# Nanobody variants against a bacterial SCP2 domain-containing protein

Target, an SCP2 domain-containing protein: MKFSFLLYALKIKIQKAAKKSAEFKEHLKEKNFTLVIKTADGKRGRFFTFLNGDVISKKGDDTNANVSLIWKDADSAFKIMASGNNEETMKALQNGILKLEGDAQLALWFTGTIKMMMKA

Starting nanobody: EVQLQASGGGLVQAGGSLRLSCAASRSISGFVAVGWYRQAPGKQRELVASIYSDGKIEYPDSVKGRFAISRDNAENTVYLQMNSLKPEDTAVYYCNTQVVFGPDFWGQGTQVTVSS

A model of the two together, with the target as the first chain:
Amino acid sequence: MKFSFLLYALKIKIQKAAKKSAEFKEHLKEKNFTLVIKTADGKRGRFFTFLNGDVISKKGDDTNANVSLIWKDADSAFKIMASGNNEETMKALQNGILKLEGDAQLALWFTGTIKMMMKA
Amino acid sequence: EVQLQASGGGLVQAGGSLRLSCAASRSISGFVAVGWYRQAPGKQRELVASIYSDGKIEYPDSVKGRFAISRDNAENTVYLQMNSLKPEDTAVYYCNTQVVFGPDFWGQGTQVTVSS
């Protein structure tokens, strides 16, 4: 529940940033692809499709996604993503709590885009 | 915290070769990207080479065909073989690792100077 809401909130933040900042909108035009963030059991997830500066996002999986970020479970995903603690994500990748499948460059672009949006 | 130490720089004549090494304080097999960047005085830091976790390797046109990146996961080390060096390759070279949602980890740089 919390994980699904966090992903929905992320969708809303990206869409709002694209409306308020021409600079961010131009950044979004750099890549056209679909990324999914989901749990390993396939019960929870959300995809994000970037196309010509627009972002479309819906609950669920997309089997044609260019890249997937796969969390062991929703509680771990929420705790780590909500913390904003970048080192916790590194540890999750190293210990298998988070897995990346597909295009690694697009995954890095996606997370760099989130950092730009949040100005962390 | 990942600590990275770059070494192998030095002074070399144009046309020469150098091999840079980057030792990591922990395993590099789990990172999404490992790579090399360089920064010449008064210029922005630029990508030189990167290995991604999906197996792809990236080089900018300025070094493609002359530089080769590799890694040794058992030794937690990333290498940059630099051949056919030009004076324009003069810079401080830094190694870097990246994770999704995590910080980039940067090493201390090593100076490469290519004389004409």

All structures were predicted, and every outcome was computed from their interfaces rather than measured.

## CDR2 and CDR1 beside target A104 and L108, and the end of CDR3

Replacing S with D at binder position 53 (numbered sequentially along the chain) was predicted to be strongly damaging. S53, in CDR2, had only grazed target L100 and A104, and the variant could not be placed reliably on the target. A carboxylate is costly to strip of water, so it may have been poorly suited to these nonpolar neighbours. The starting design remained the current lead.

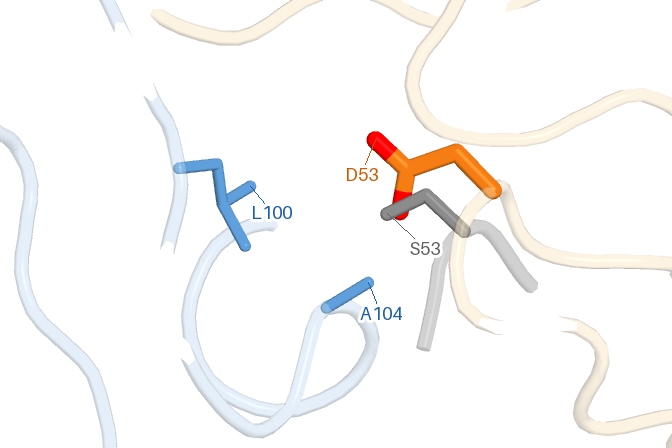
S to D at binder position 53, with the old side chain in gray, the new one in orange, and target L100 and A104 in blue. Dashes in these pictures mark polar contacts in a single prediction; only those that persist from model to model count as bonds in the text.

A variant combining A to F at position 33, G to W at position 102 and P to H at position 103 gave a large predicted loss. In the current lead, binder A33 lay at the edge of target L108, the backbone of binder G102 hydrogen-bonded to target K115, and binder P103 rested against target N86. No dependable binding mode emerged for the variant. Three bulkier side chains may have crowded the interface, but their effects could not be separated, and none was kept.

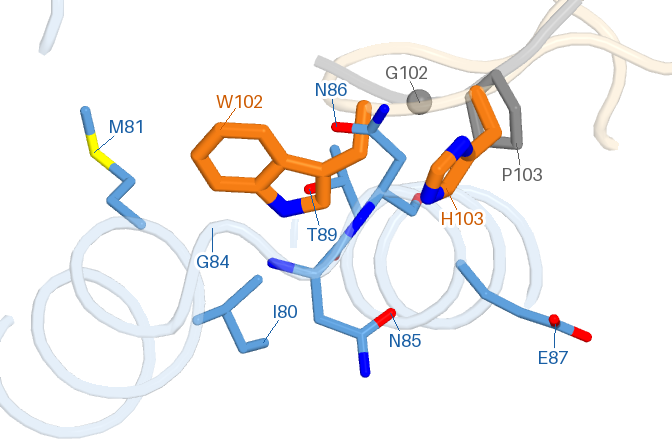
G to W at binder position 102 and P to H at position 103, laid onto the earlier design's pose near target M81, N86, E87 and T89.

## The CDR3 tip near target L69 and T111

Replacing F with L at position 101 was predicted to be beneficial. Binder F101 had packed against target L69, M81 and T111. The leucine kept the contact with target L69, reached target F110, and made backbone hydrogen bonds to target T89 and T111. A smaller, more flexible hydrophobic side chain probably let the loop settle where its main chain could pair with these threonines. This variant became the current lead.

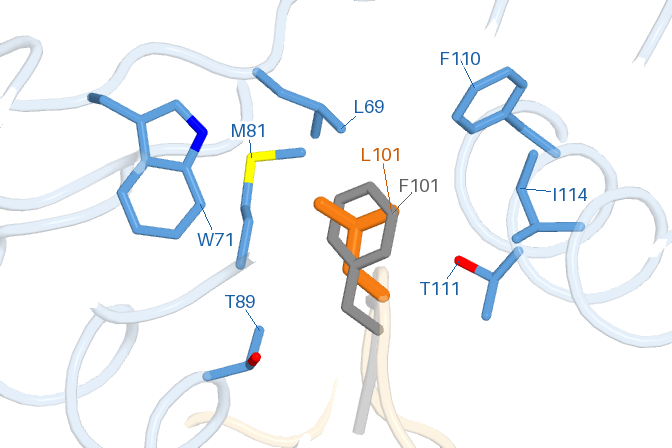
F to L at binder position 101, among target L69, M81, T89, F110 and T111.

With V to L at position 100, the modelled interface improved. The valine had touched target L69, L93 and A107, whereas the leucine lay against target L69, T89, A107 and T111 and formed a backbone hydrogen bond to T111. Binder L101 gave up its contacts with target L69 and F110, and binder E58 lost a hydrogen bond to target Q105. The longer reach of leucine apparently outweighed these costs, and both CDR3 leucines were carried forward.

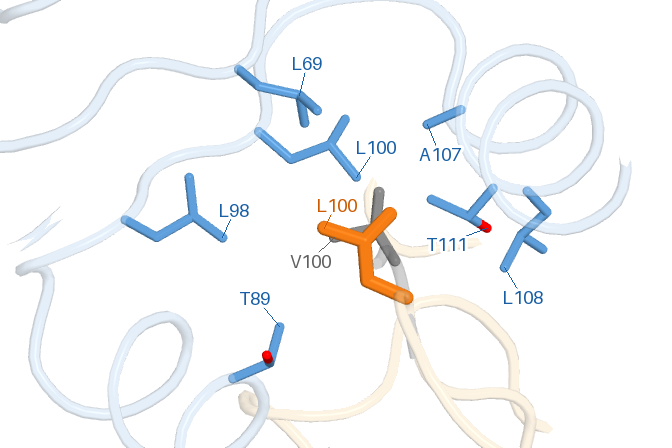
V to L at binder position 100, with target L69, T89, A107 and T111.

## CDR1 and CDR2 near target Q94 and D103

Together, S to R at position 29, D to N at position 54 and Q to E at position 98 were computed to be highly unfavorable. Binder S29 had been marginally in contact with target L93 and Q94, and binder Q98 had leaned on target L108. Binder D54, although close to the like charge of target D103, had packed against target A104 and hydrogen-bonded to its backbone. The variant had no trustworthy placement, so contacts could not show which of the three charge changes mattered. It was discarded.

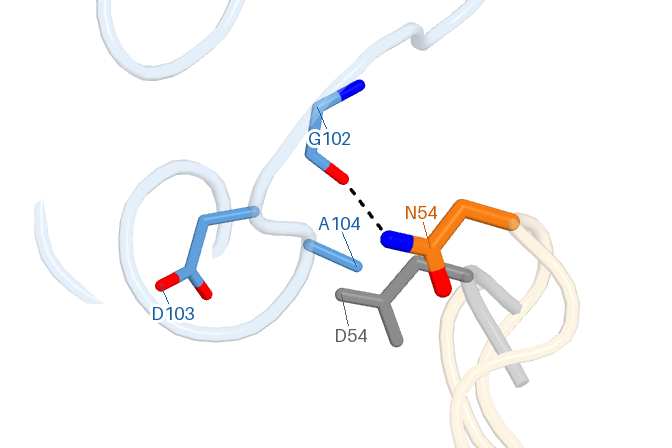
D to N at binder position 54, beside target G102, D103 and A104.

Exchanging G for N at position 30 made the modelled interface deteriorate sharply. The glycine had only brushed target M90, L93 and Q94, while the asparagine packed against L93 and Q94. However, the backbone hydrogen bond from binder S27 to target Q94 disappeared, as did the contact of binder L100 with target T89. Glycine may permit a CDR1 conformation or a close approach that a side chain disturbs, and it was retained.

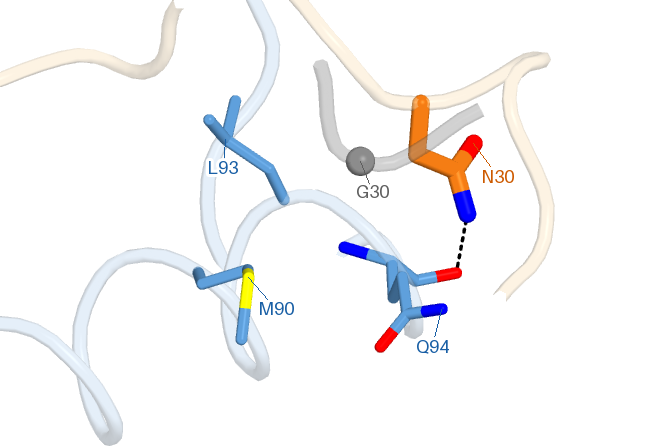
G to N at binder position 30, facing target M90, L93 and Q94.

## The CDR3 loop and CDR2 along the target helices

Replacing Q with P at position 98 was predicted to be neutral. Both residues packed against target L108. Binder V99 traded its contact with target M90 for one with N86 and a backbone hydrogen bond to K115. Binder E58 regained its bond to target Q105, while binder V32 and D54 stopped packing against target A104. These shifts seemed to cancel, suggesting that the glutamine amide was dispensable. The current lead kept Q98.

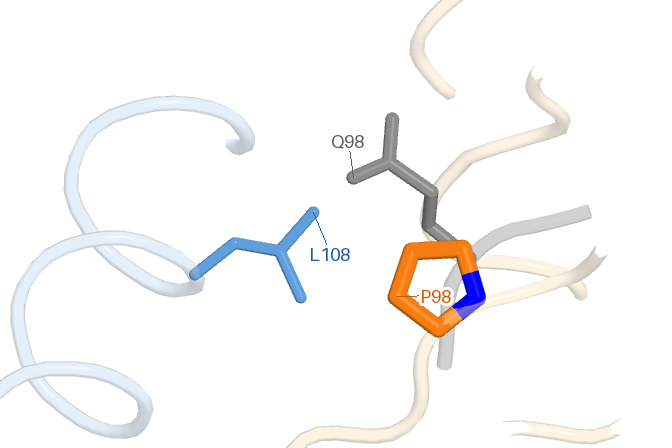
Q to P at binder position 98, next to target L108.

G to H at binder position 102 brought a predicted loss. The histidine lay against target E87, but the glycine's backbone hydrogen bond to target K115 was gone. Binder L101 gained a backbone bond to target N86, while binder F31 left target M90 and binder L100 left target T89. Making room for a side chain here plausibly displaced the loop from better contacts, and the replacement was not adopted.

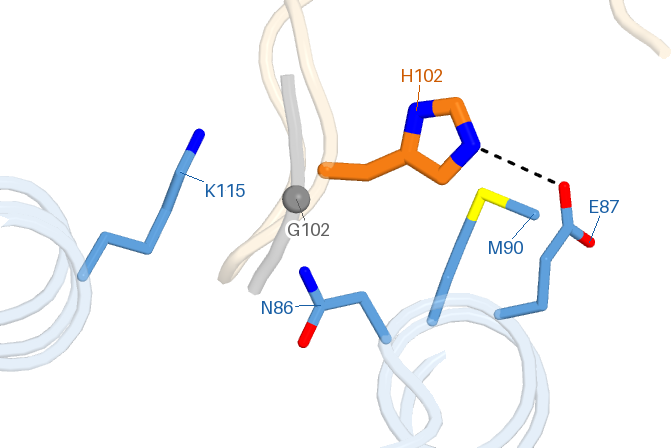
G to H at binder position 102, with target N86, E87, M90 and K115.

The variant with Y to N at position 52 was computed to be unfavorable. The tyrosine had spanned target A104, Q105 and L108. The asparagine retained only A104 among these and hydrogen-bonded to the backbone of target G102. New hydrogen bonds also formed at binder D54, Q98 and L101, although binder S27 lost its bond to target Q94 and binder V32 its contact with target A104. The added polar contacts apparently did not make up for the broad packing of an aromatic ring, so Y52 stayed.

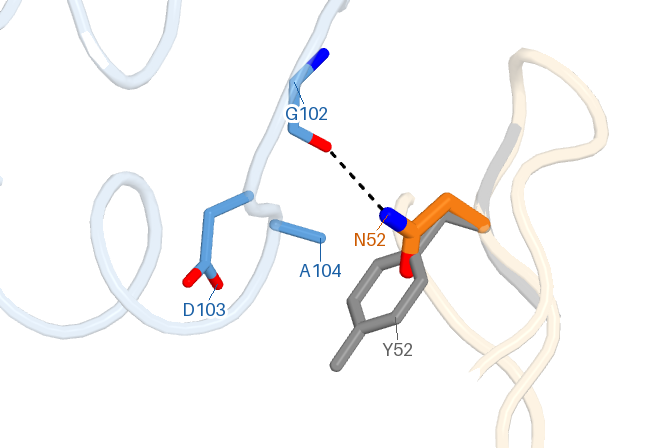
Y to N at binder position 52, with the old binder laid onto the new pose beside target G102, D103 and A104.

Replacing Q with I at position 98 was predicted to be severely deleterious. The glutamine had rested on target L108, and the variant yielded no credible complex, leaving the current lead unchanged. Because proline had been tolerated, loss of polarity was an unlikely cause. The β-branched shape of isoleucine may have fitted poorly at the base of CDR3, even opposite a hydrophobic partner.

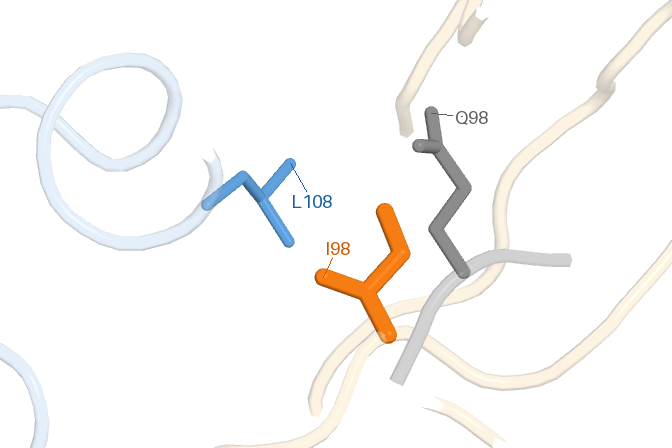
Q to I at binder position 98, next to target L108.

Combining S to N at position 53, L to V at position 100 and L to F at position 101 produced a large predicted loss. Binder L100 had contacted target L69, T89, A107 and T111, binder L101 had contacted target G84 and T89, and binder S53 had skimmed target L100 and A104. The variant's position on the target was too uncertain to assign contacts. Undoing both earlier gains probably contributed, although the share due to N53 was unknown. All three replacements were dropped.

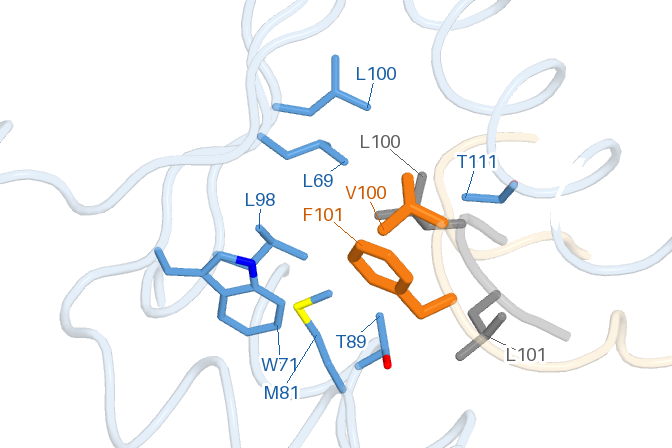
L to F at binder position 101 and L to V at position 100, near target L69, W71, M81, T89 and T111.

## CDR2 at the target loop preceding A104

D to G at position 54 was predicted to be damaging. Glycine made no persistent contact with the target, so the aspartate's packing against target A104 and its hydrogen bond to that backbone were lost. Binder V32 also left target A104 and binder S27 lost its bond to target Q94, while binder E58 bonded to target Q105. The aspartate's contacts seemed to be worth more than relief from the nearby negative charge of target D103, and D54 was kept.

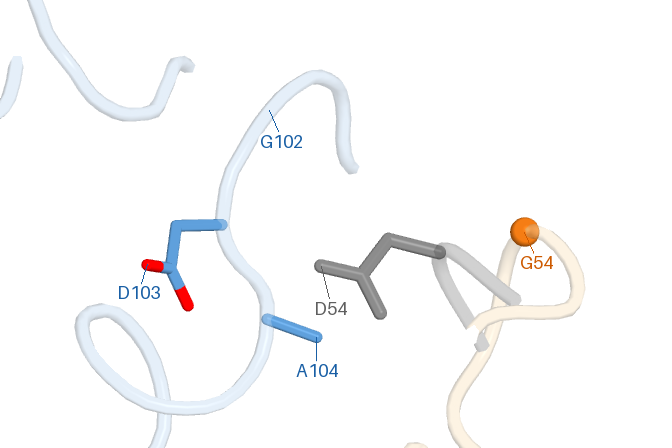
D to G at binder position 54, beside target G102, D103 and A104.

With D to N at position 54 alone, the modelled interface deteriorated greatly. The asparagine hydrogen-bonded to the backbone of target G102 instead of A104. Binder Y52 came away from target L108, and the bond from binder S27 to target Q94 was lost. Target A104 begins a helix, where exposed backbone NH groups often favor a carboxylate, which could explain why neither glycine nor asparagine served. This replacement might also have sufficed to cause the loss in the earlier variant that contained it. The current lead stood.

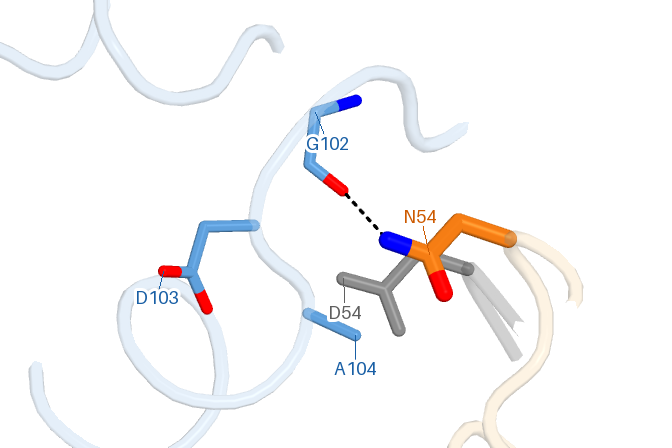
D to N at binder position 54, shown with target G102, D103 and A104.

## The nonpolar surface around target M90, L100 and A107

A variant with S to T at position 29, S to I at position 53 and V to I at position 99 was predicted to be advantageous. Binder T29 remained at the fringe of target L93 and Q94. Binder I53 packed against target L100, which serine had scarcely reached, and binder I99 added target N86 to the valine's contact with M90. Binder K56 gained a hydrogen bond to target Q105, while binder S27 lost its bond to target Q94. Fuller packing by the isoleucines was a plausible cause, but no replacement was tested alone. All three entered the current lead.

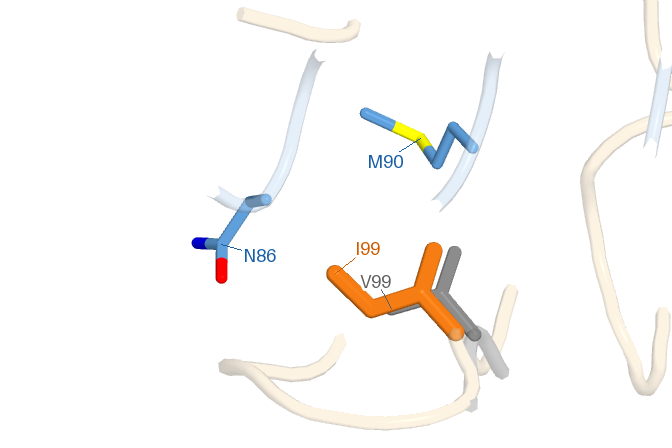
V to I at binder position 99, with target N86 and M90.

Replacing L with V at binder position 100 was computed to be unfavorable. The leucine had lain against target T89, A107 and T111, with a backbone hydrogen bond to T111. Valine touched target L69, L93 and A107 and lacked that bond. Binder L101 recovered target L69 and F110, and binder S27 exchanged packing for a backbone bond at target Q94. Meanwhile, binder Y52 lost a hydrogen bond to target Q105, and binder I53 left target L100. As in the earlier comparison, reaching the two threonines appeared to matter, and leucine was retained.

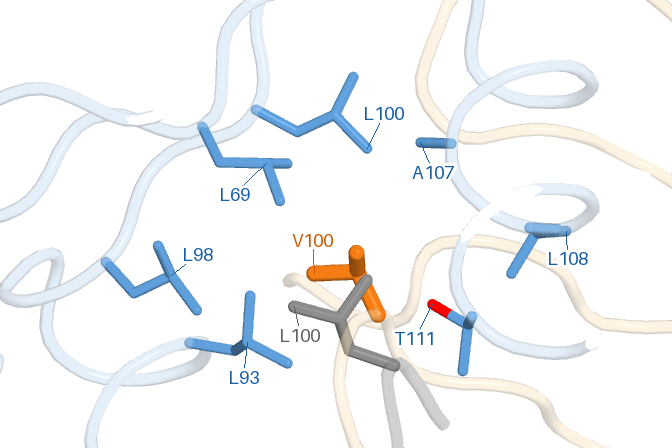
L to V at binder position 100, among target L69, L93, A107 and T111.

L to N at binder position 100 was predicted to be highly deleterious. The leucine had engaged target T89, A107 and T111, whereas the variant found no reliable docked arrangement and was rejected. Asparagine resembles leucine in shape but is polar. Taken with the milder loss for valine, this suggested that the site called for hydrophobicity as well as length.

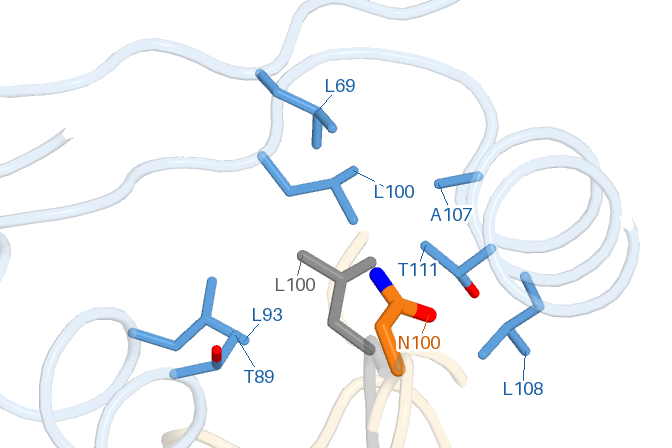
L to N at binder position 100, among target L69, T89, A107 and T111.

## The whole interface

The best design carried S to T at position 29, S to I at position 53, V to I at position 99, V to L at position 100 and F to L at position 101. Its interface was modelled with confidence and represented a large predicted gain over the start.

Final nanobody: EVQLQASGGGLVQAGGSLRLSCAASRSITGFVAVGWYRQAPGKQRELVASIYIDGKIEYPDSVKGRFAISRDNAENTVYLQMNSLKPEDTAVYYCNTQILLGPDFWGQGTQVTVSS

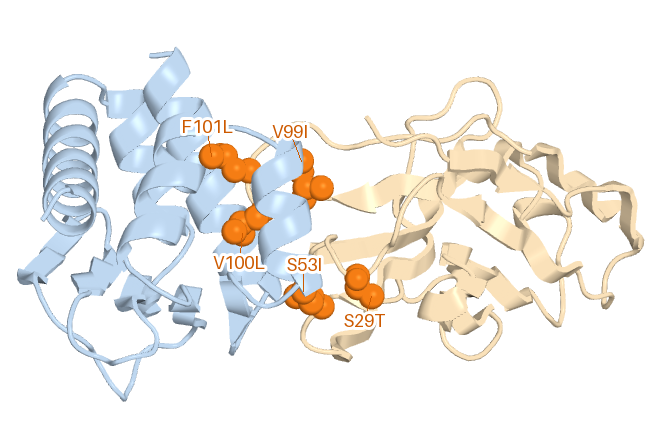
The whole final complex, with the target in pale blue, the binder in pale orange and side chains that differ from the start as orange spheres.

The predictions favored an aliphatic CDR3 tip. Leucine was preferred at binder position 100, against target T89, A107 and T111. It was also preferred over phenylalanine at position 101, although its partners shifted between models and it finally lay against target K115. Binder G102 supplied a backbone hydrogen bond to that lysine. Isoleucines at binder positions 99 and 53, facing target M90 and L100 respectively, were supported only in combination with each other and T29.

In CDR2, the models favored an aromatic ring at position 52 over target A104 and Q105, and aspartate at position 54 against the A104 backbone, despite nearby target D103. Binder V2, R26 and F31 gathered around target M90, with R26 also forming a salt bridge to target E87, and binder V32 covered target L100 and L108. These four positions were never varied.

The predictions disfavored a polar or shorter residue at binder position 100, aspartate at 53, isoleucine at 98, and the larger residues tried in place of G30 and G102. Adding a contact or removing a like-charge pair did not by itself bring a predicted gain, and each replacement had to be weighed against the packing and backbone hydrogen bonds it displaced.